# Fitting a nanobody to a strand and a helix

The site on this target, a PqqD family protein from Lachnospiraceae, poses a mixed chemical problem. An exposed strand offers backbone hydrogen bonds, while a neighbouring helix presents polar and aromatic side chains together. A binder has to cover the greasy surfaces without leaving polar groups buried and unpaired.

Nothing here is measured: every structure and every effect on binding is a prediction.

The target: MSKYLNSDGYQREKKKYRIKPGYILREIAGEYVIVPVGAESKSPLENTVMAPNGSAVFIWKHFEEPSTLEDVVVQGMLEYDVTEDRMRRSVENFVTDALNYKILEEVE

The starting nanobody: QVQLVESGGGLVQVGGSLRLSCVVSGSVPDEPQTGWYRQAPGKRREMVADISPSSIKIYAGSVKGRFTISRDNAKKTSYLQMNNVKPEDTGVYYCRLVLDGDYWGQGTQVTVSS

Predicted complex (target, then binder):
């Protein structure tokens, strides 16, 4: 069962990510914002408001449960009329940004 | 060589609107991280708005609901739409572009008067 761990290159393609439990999307006045929840939630961006666009909201929602990048790319191509390369770039950018903002986490 | 040129600054009355533009020249990615910062006299330069490569817009709490950042990647241009301006919005506004380091424009003055 653990044999995949000896082939680290394949593990990257199968890694799952999810939105950290301390963050939600809230719709306010027709616009989505990312809101930290819980009294002790401390974000490096605490004095800011983060507003994802429509495609970022879509990608966010598909990371509310643990998902691979590939799964989200497939779902995005079903939702949007775009090339695979365009959709993959969008998902990759989201994962990079969300990891940097510490709102996304890698799960096993 | 990458260069940033801001424009659109000037005098605006309290409650008014102003649109700043930042044109990027040179070789840049399709969806670069770009943002707007401002500096009032005697104060530190502060982030006003930012738009990430994934198009997540990030606003300082003091401008959310009044300012909107956007970009037109085909024109290599970033915009800051400033609505319902207040005296505290007075300052020099700088465009920022994040690549292998930070690139800054020379700034455009915004002055809010009553």
């Amino acid at each position: 069962m653990s044999k995949y761990l000896n082939s680290d290159g394949y593990q990257r393609e199968k890694k799952k990510y999810r939105i950290k439990p301390g963050y939600i999307l809230r719709e306010i006045a027709g616009e989505y914002v990312i809101v930290p929840v819980g009294a002790e939630s401390k974000s490096p961006l605490e004095n800011t408001v983060m507003a994802p666009n429509g495609s970022a909201v879509f990608i966010w929602k598909h990371f509310e449960e643990p998902s691979t990048l590939e799964d989200v790319v497939v779902q995005g191509m079903l939702e949007y009329d775009v090339t695979e390369d365009r959709m993959r770039r969008s998902v990759e950018n989201f994962v990079t940004d969300a990891l940097n903002y510490k709102i996304l986490e890698e799960v096993e | 060589q990458v260069q940033l040129v801001e424009s659109g600054g000037g005098l605006v009355q309290v409650g008014g609107s102003l649109r700043l533009s930042c044109v990027v020249s040179g070789s840049v990615p399709d969806e670069p991280q770009t943002g707007w910062y401002r500096q009032a006299p005697g104060k530190r330069r502060e982030m006003v708005a930012d738009i990430s490569p994934s198009s997540i817009k990030i606003y300082a709490g003091s401008v959310k609901g009044r300012f909107t950042i956007s970009r037109d990647n085909a024109k290599k241009t970033s915009y800051l739409q400033m609505n319902n301006v207040k005296p505290e919005d007075t300052g020099v506004y700088y465009c920022r572009l994040v690549l292998d380091g930070d690139y800054w424009g020379q700034g455009t003055q915004v002055t809010v008067s009553s």

Numbering is sequential along each chain and follows no antibody scheme. The nanobody's CDR2 region lies along the target strand at Val49 and Ala51 and reaches the helix around Asp97. Each round changes the best design so far.

## Proline 53 to arginine, isoleucine 58 to tryptophan

In CDR2, Pro53 rests on target Asn93, and Ile58 on target Thr48, Met50 and Tyr101. Do these replacements strengthen binding?

No, predicted binding is much weaker, with no reliable pose. Either large side chain could crowd the interface.

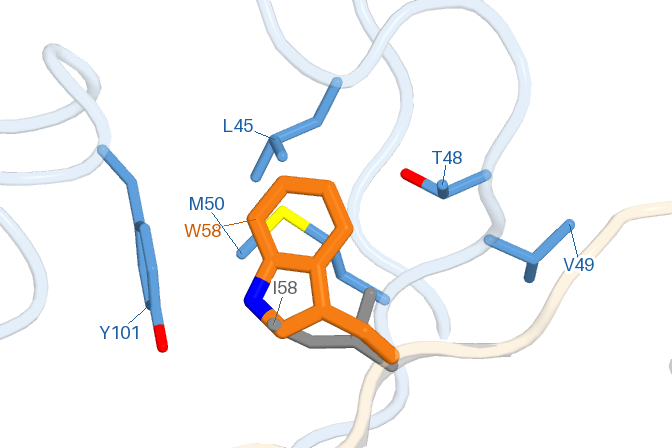
Isoleucine 58 to tryptophan, overlaid on the earlier pose near Met50 and Tyr101, with the old side chain gray, the new one orange and target residues blue. In every panel, a dashed line is a polar contact in that particular model; only those that persist from model to model count as bonds in the text.

## Glutamate 31 to glutamine, proline 53 to leucine

The binder's Glu31, in CDR1, forms a salt bridge with target Arg86 and a hydrogen bond with Asn93, which Pro53 also touches. Does this pair gain affinity?

Yes, predicted affinity improves, and both replacements are kept. Gln31 has no lasting contact, and some CDR2 packing disappears, but Leu53 still covers Asn93 and adds a backbone hydrogen bond to Asp97. Leucine has the backbone NH that proline lacks, a plausible benefit, though neither change is tested alone.

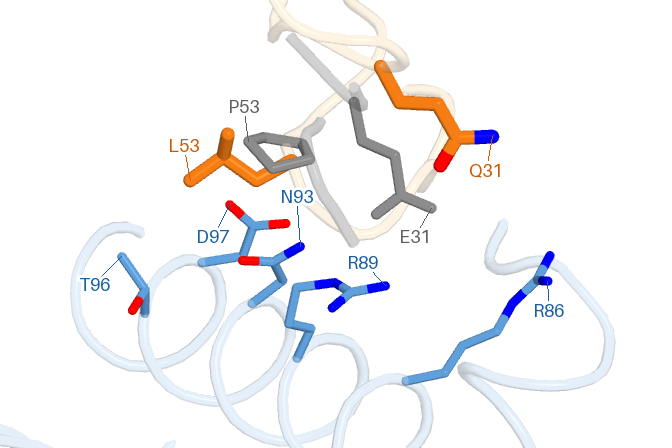
Glutamate 31 to glutamine and proline 53 to leucine, with target Arg86, Asn93 and Asp97.

## Leucine 53 to tyrosine, serine 54 to leucine

Both binder residues touch target Asn93 and hydrogen-bond to Asp97, and Ser54 also meets Phe94. Is replacing them favourable?

No, it is predicted to be very unfavourable, and no convincing complex forms. Added bulk or the lost serine hydroxyl could be responsible.

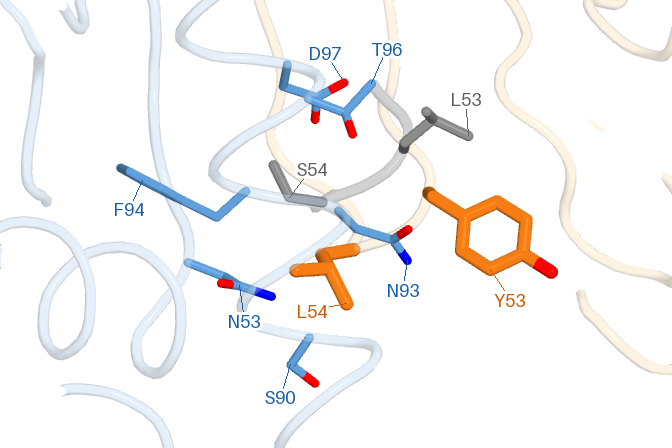
Leucine 53 to tyrosine and serine 54 to leucine, overlaid on the earlier pose near Asn93, Phe94 and Asp97.

## Isoleucine 58 to tyrosine

Ile58 now lies against target Met50 and Tyr101. For someone choosing a variant to order, is tyrosine better or worse?

Worse; predicted binding drops. Tyr58 also reaches target Leu45 and Thr48, and binder Ile56 gains packing, so the contacts do not explain the decline. The ring may fit awkwardly.

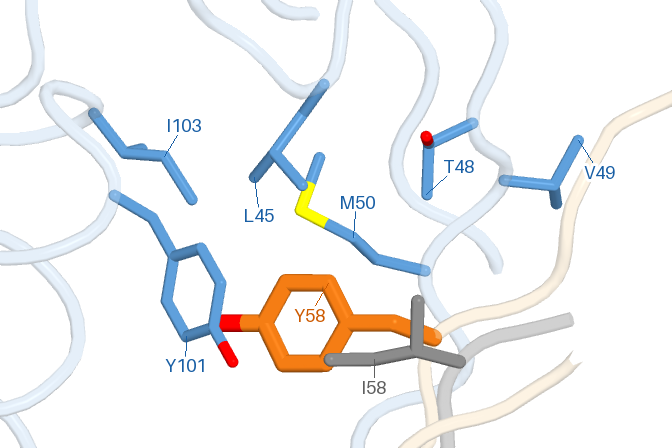
Isoleucine 58 to tyrosine, among target Leu45, Thr48, Met50 and Tyr101.

## Isoleucine 58 to valine

Valine takes one carbon from the side chain facing target Met50 and Tyr101. Does this strengthen binding?

Yes, predicted binding strengthens, and Val58 stays. It touches both residues and Thr48, while binder Ser52, Leu53 and Ile56 gain packing on target Asp97, Thr96 and Phe94 respectively. The smaller group may let CDR2 settle closer.

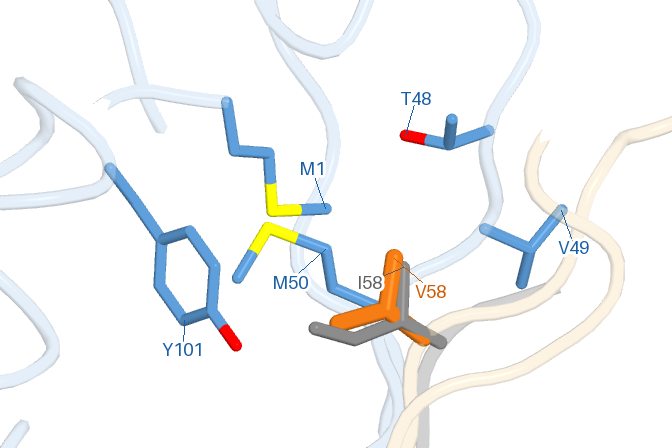
Isoleucine 58 to valine, beside target Thr48, Met50 and Tyr101.

## Glutamine 33 to methionine, aspartate 50 to phenylalanine

Gln33 in CDR1 grazes target Tyr101, and Asp50 in CDR2 hydrogen-bonds to it. Do these replacements raise affinity?

No, predicted affinity falls sharply, and the pose becomes uncertain. Removing polar partners for the tyrosine hydroxyl may be costly, but the two effects cannot be separated.

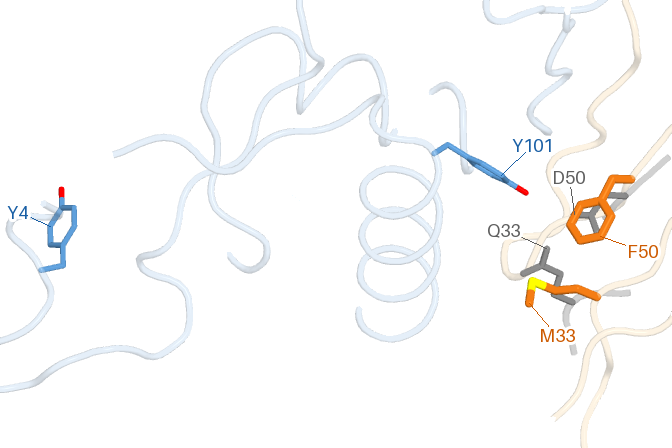
Glutamine 33 to methionine and aspartate 50 to phenylalanine, with target Tyr4 and Tyr101.

## Serine 55 to aspartate

Ser55, in CDR2, only brushes target Ala51 and Asn53. Is a negative charge here favourable?

It is predicted to be about neutral, and serine remains. Asp55 makes the same faint contacts, so its charge probably stays in water.

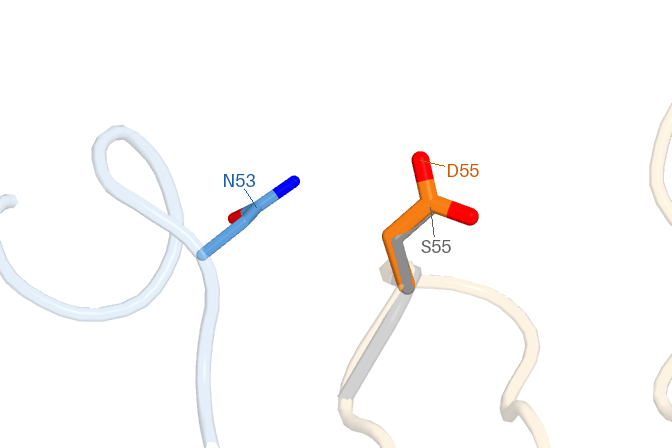
Serine 55 to aspartate, near target Asn53.

## Leucine 53 to threonine

Leu53 covers target Asn93, Thr96 and Asp97, with a backbone hydrogen bond to the last. Would threonine make a better or worse binder?

Much worse, by prediction. Thr53 keeps only the Asn93 packing, and small gains at binder Ser55 and Ile56 do not compensate. This shorter, more polar side chain probably covers too little of the helix.

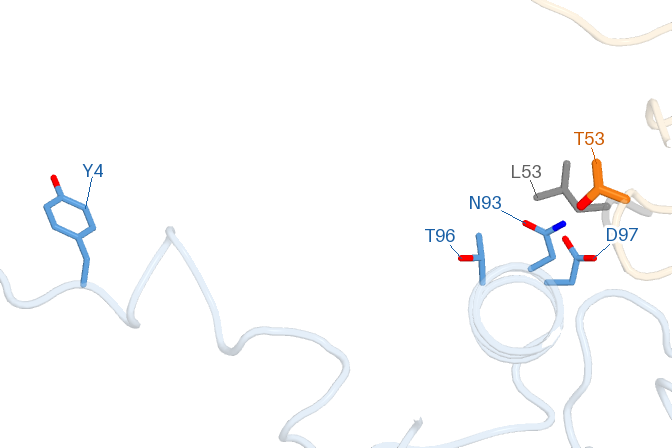
Leucine 53 to threonine, facing target Asn93, Thr96 and Asp97.

## Serine 54 to tyrosine

Ser54 sits against target Asn93 and Phe94, bonding to Asp97 through both backbone and side chain. Does tyrosine strengthen binding?

No, predicted binding weakens greatly, with no dependable pose. Tyrosine has a hydroxyl too, but on a ring probably too large for this space.

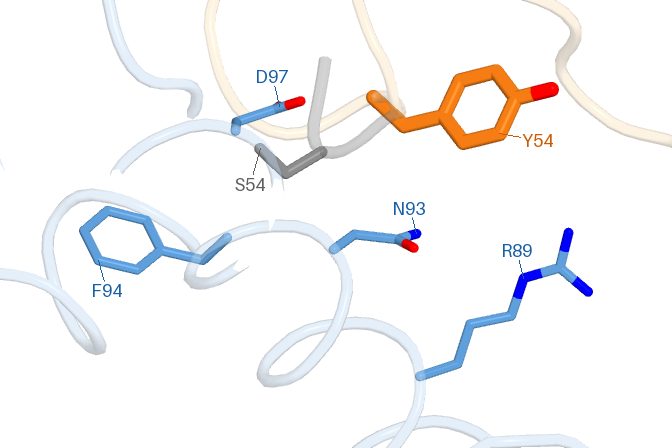
Serine 54 to tyrosine, with target Asn93, Phe94 and Asp97.

## Tyrosine 59 to phenylalanine

Tyr59, in CDR2, pairs backbone to backbone with target Val49. Does removing its hydroxyl raise affinity?

No, predicted affinity is essentially unchanged, and tyrosine stays. Phe59 keeps the same hydrogen bond, which needs no side-chain hydroxyl.

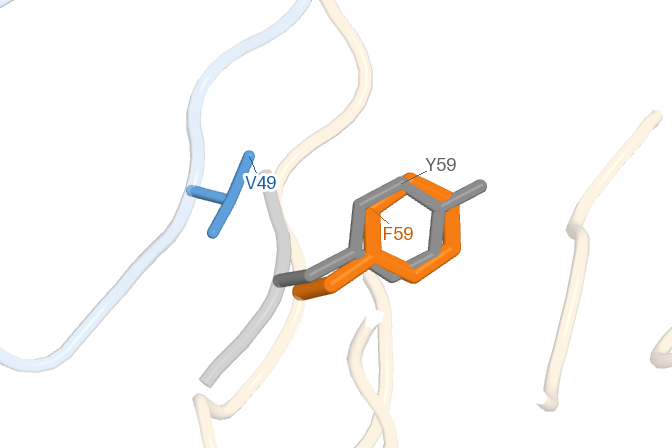
Tyrosine 59 to phenylalanine, beside target Val49.

## Serine 54 to valine, serine 55 to glycine

Ser54 bonds to target Asp97, while Ser55 skims Ala51 and Asn53. Is this pair of replacements favourable?

No, the prediction is strongly unfavourable, without a settled pose. Valine cannot replace the hydroxyl's hydrogen bond, and glycine may loosen the loop; either could contribute.

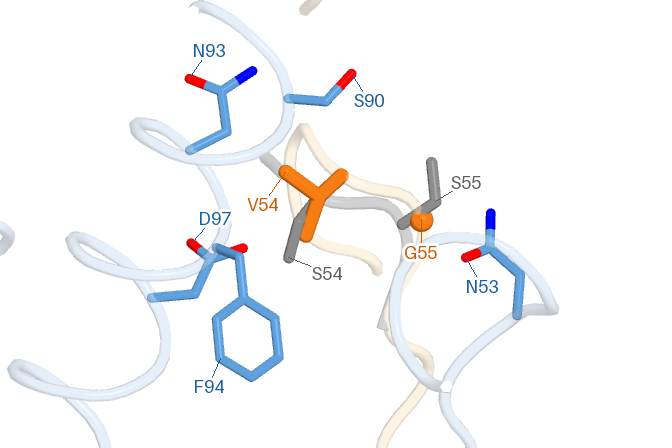
Serine 54 to valine and serine 55 to glycine, overlaid on the earlier pose near target Asn53, Phe94 and Asp97.

## Leucine 53 to tyrosine

This time only Leu53, lying across target Asn93, Thr96 and Asp97, changes. Is the variant a better or worse one to order?

Far worse in predicted binding, with no trustworthy pose. Tyrosine does this even with Ser54 intact, suggesting that its rigid ring suits the helix surface poorly.

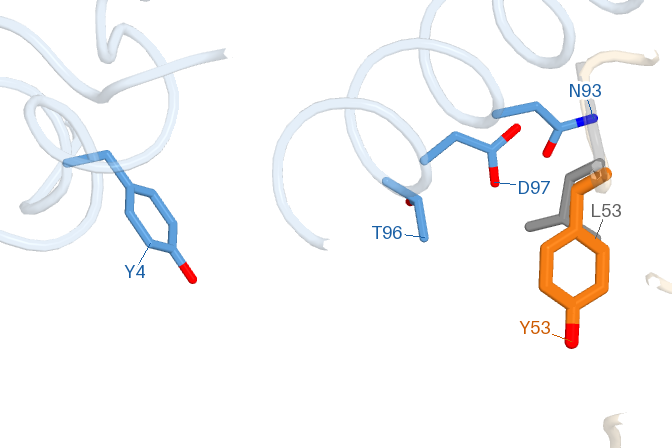
Leucine 53 to tyrosine, with target Asn93, Thr96 and Asp97.

## Serine 52 to leucine, leucine 53 to isoleucine

Ser52, in CDR2, hydrogen-bonds to target Asp97 and touches Tyr101, while Leu53 spans Asn93, Thr96 and Asp97. Do these replacements strengthen binding?

Yes, predicted binding is stronger, and both carry forward. Leu52 gives up the hydrogen bond but packs against Asp97 and Tyr101. Ile53 covers Asn93 and Thr96, its backbone now bonding to Asn93 as well as Asp97, and Ser54 gains packing on Asp97. A snugger fit may outweigh the lost bond, though the credit cannot be divided.

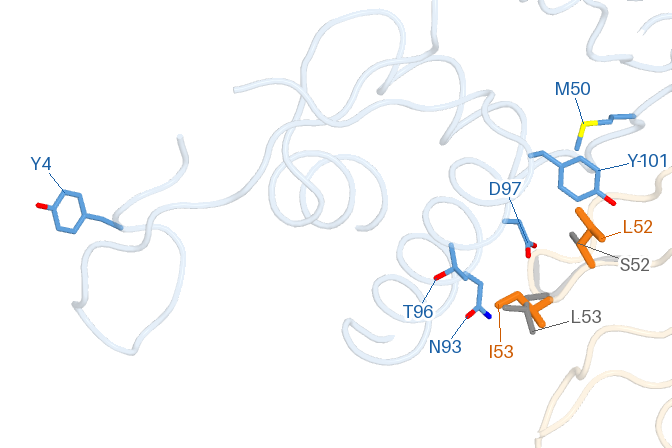
Serine 52 to leucine and leucine 53 to isoleucine, along target Asn93, Thr96, Asp97 and Tyr101.

## Leucine 52 to threonine, serine 54 to phenylalanine

Leu52 leans on target Asp97 and Tyr101, and Ser54 bonds to Asp97 beside Asn93 and Phe94. Does this pair gain affinity?

No, predicted affinity drops steeply, and no clear pose emerges. Phe54 plausibly crowds the helix, as tyrosine seems to, but Thr52 may share the blame.

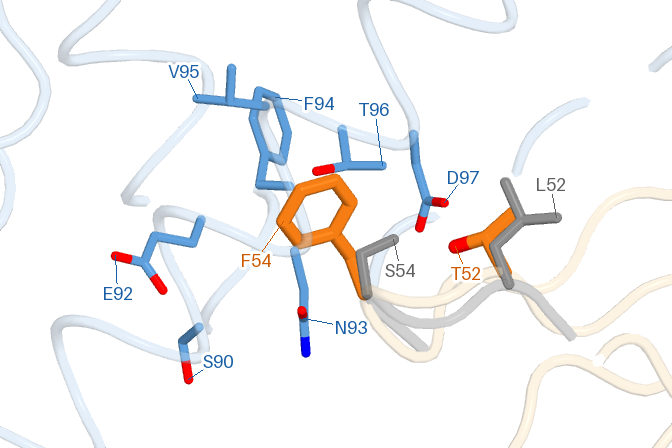
Leucine 52 to threonine and serine 54 to phenylalanine, overlaid on the earlier pose near Asn93, Phe94 and Asp97.

## Isoleucine 56 to arginine

Ile56, in CDR2, nestles among target Met50, Pro52, Ala56 and Phe94. Is arginine a favourable change?

No, it is predicted to be highly unfavourable, leaving no credible pose. This nonpolar pocket probably cannot accommodate a long, charged side chain.

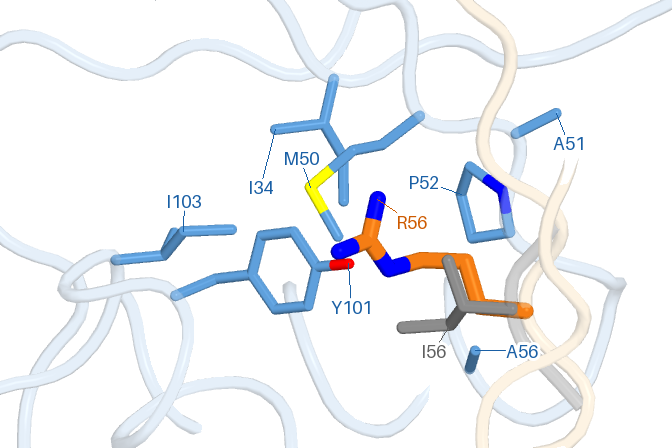
Isoleucine 56 to arginine, overlaid on the earlier pose near target Met50, Pro52 and Ala56.

## Isoleucine 56 to serine

Ile56 fills that same pocket by target Met50 and Phe94. Would serine bind better or worse?

Much worse, according to the prediction. Ser56 makes only glancing contacts. Binder Ser54 gains a backbone bond to target Asn53 but loses packing on Phe94 and Asp97, and Ile53 loses its bond to Asn93. Hydrophobic filling here appears to steady the whole loop.

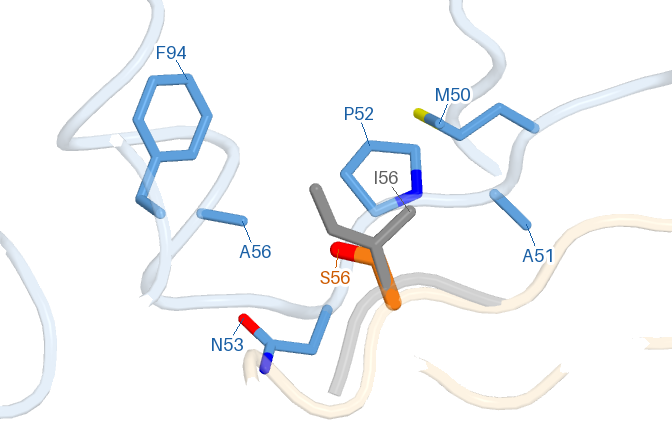
Isoleucine 56 to serine, among target Met50, Pro52, Ala56 and Phe94.

## Leucine 52 to methionine

Leu52 packs against target Asp97 and Tyr101. Does methionine strengthen binding?

No, predicted binding gets weaker. Met52 touches the same residues, and binder Gln33 gains a hydrogen bond to Tyr101, but Ile53 loses its Asn93 bond and Ser54 its Phe94 contact. The longer side chain may nudge the loop out of place.

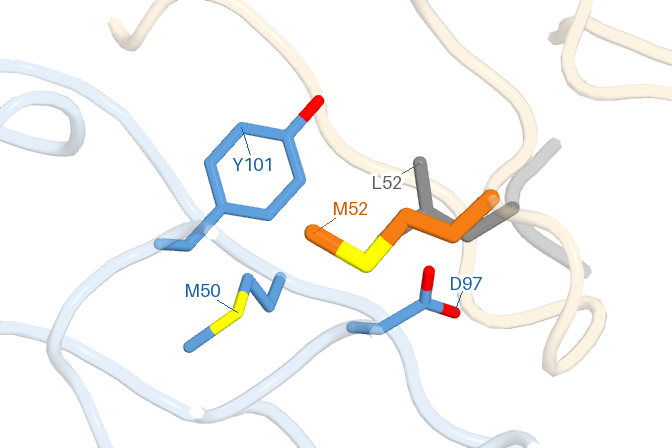
Leucine 52 to methionine, with target Met50, Asp97 and Tyr101.

## What this target wants

The best design overall carries Gln31, Leu52, Ile53 and Val58. It has a confidently modelled interface and is predicted to bind far better than the starting nanobody.

Its sequence: QVQLVESGGGLVQVGGSLRLSCVVSGSVPDQPQTGWYRQAPGKRREMVADILISSIKVYAGSVKGRFTISRDNAKKTSYLQMNNVKPEDTGVYYCRLVLDGDYWGQGTQVTVSS

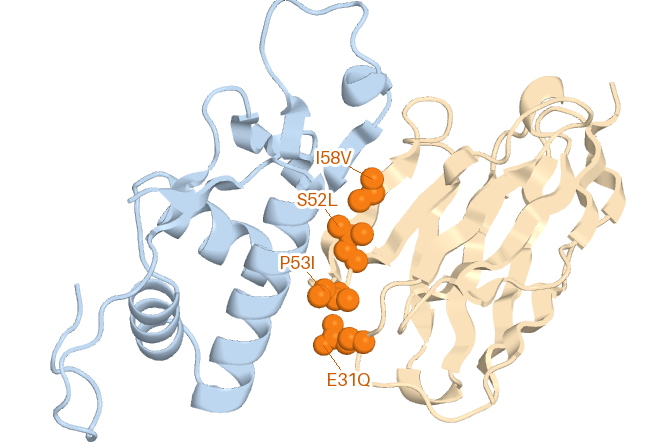
The final complex, with the target pale blue, the binder pale orange and side chains that differ from the start as orange spheres.

The predictions favor an interface carried by CDR2, with compact nonpolar side chains around a small polar anchor. That anchor is Ser54, bonded to target Asp97; every variant replacing it fares much worse. Leucine suits binder position 52, against target Tyr101, and isoleucine or leucine suits 53, over Asn93 and Thr96. Ile56 fills the pocket by target Phe94, and valine is preferred at 58, on Met50.

The backbones of binder Lys57, Tyr59 and framework Gly61 pair with target Ala51, Val49 and Asn47, while framework Lys64 forms a salt bridge with the target's Glu31. Aspartate at binder position 55 and phenylalanine at 59 are tolerated without benefit.

The predictions disfavor aromatic rings at binder positions 53, 54 and 58, threonine at 53, methionine at 52, polar or charged residues at 56, and making 33 and 50 nonpolar together. Close fit appears to matter more than touching additional target residues.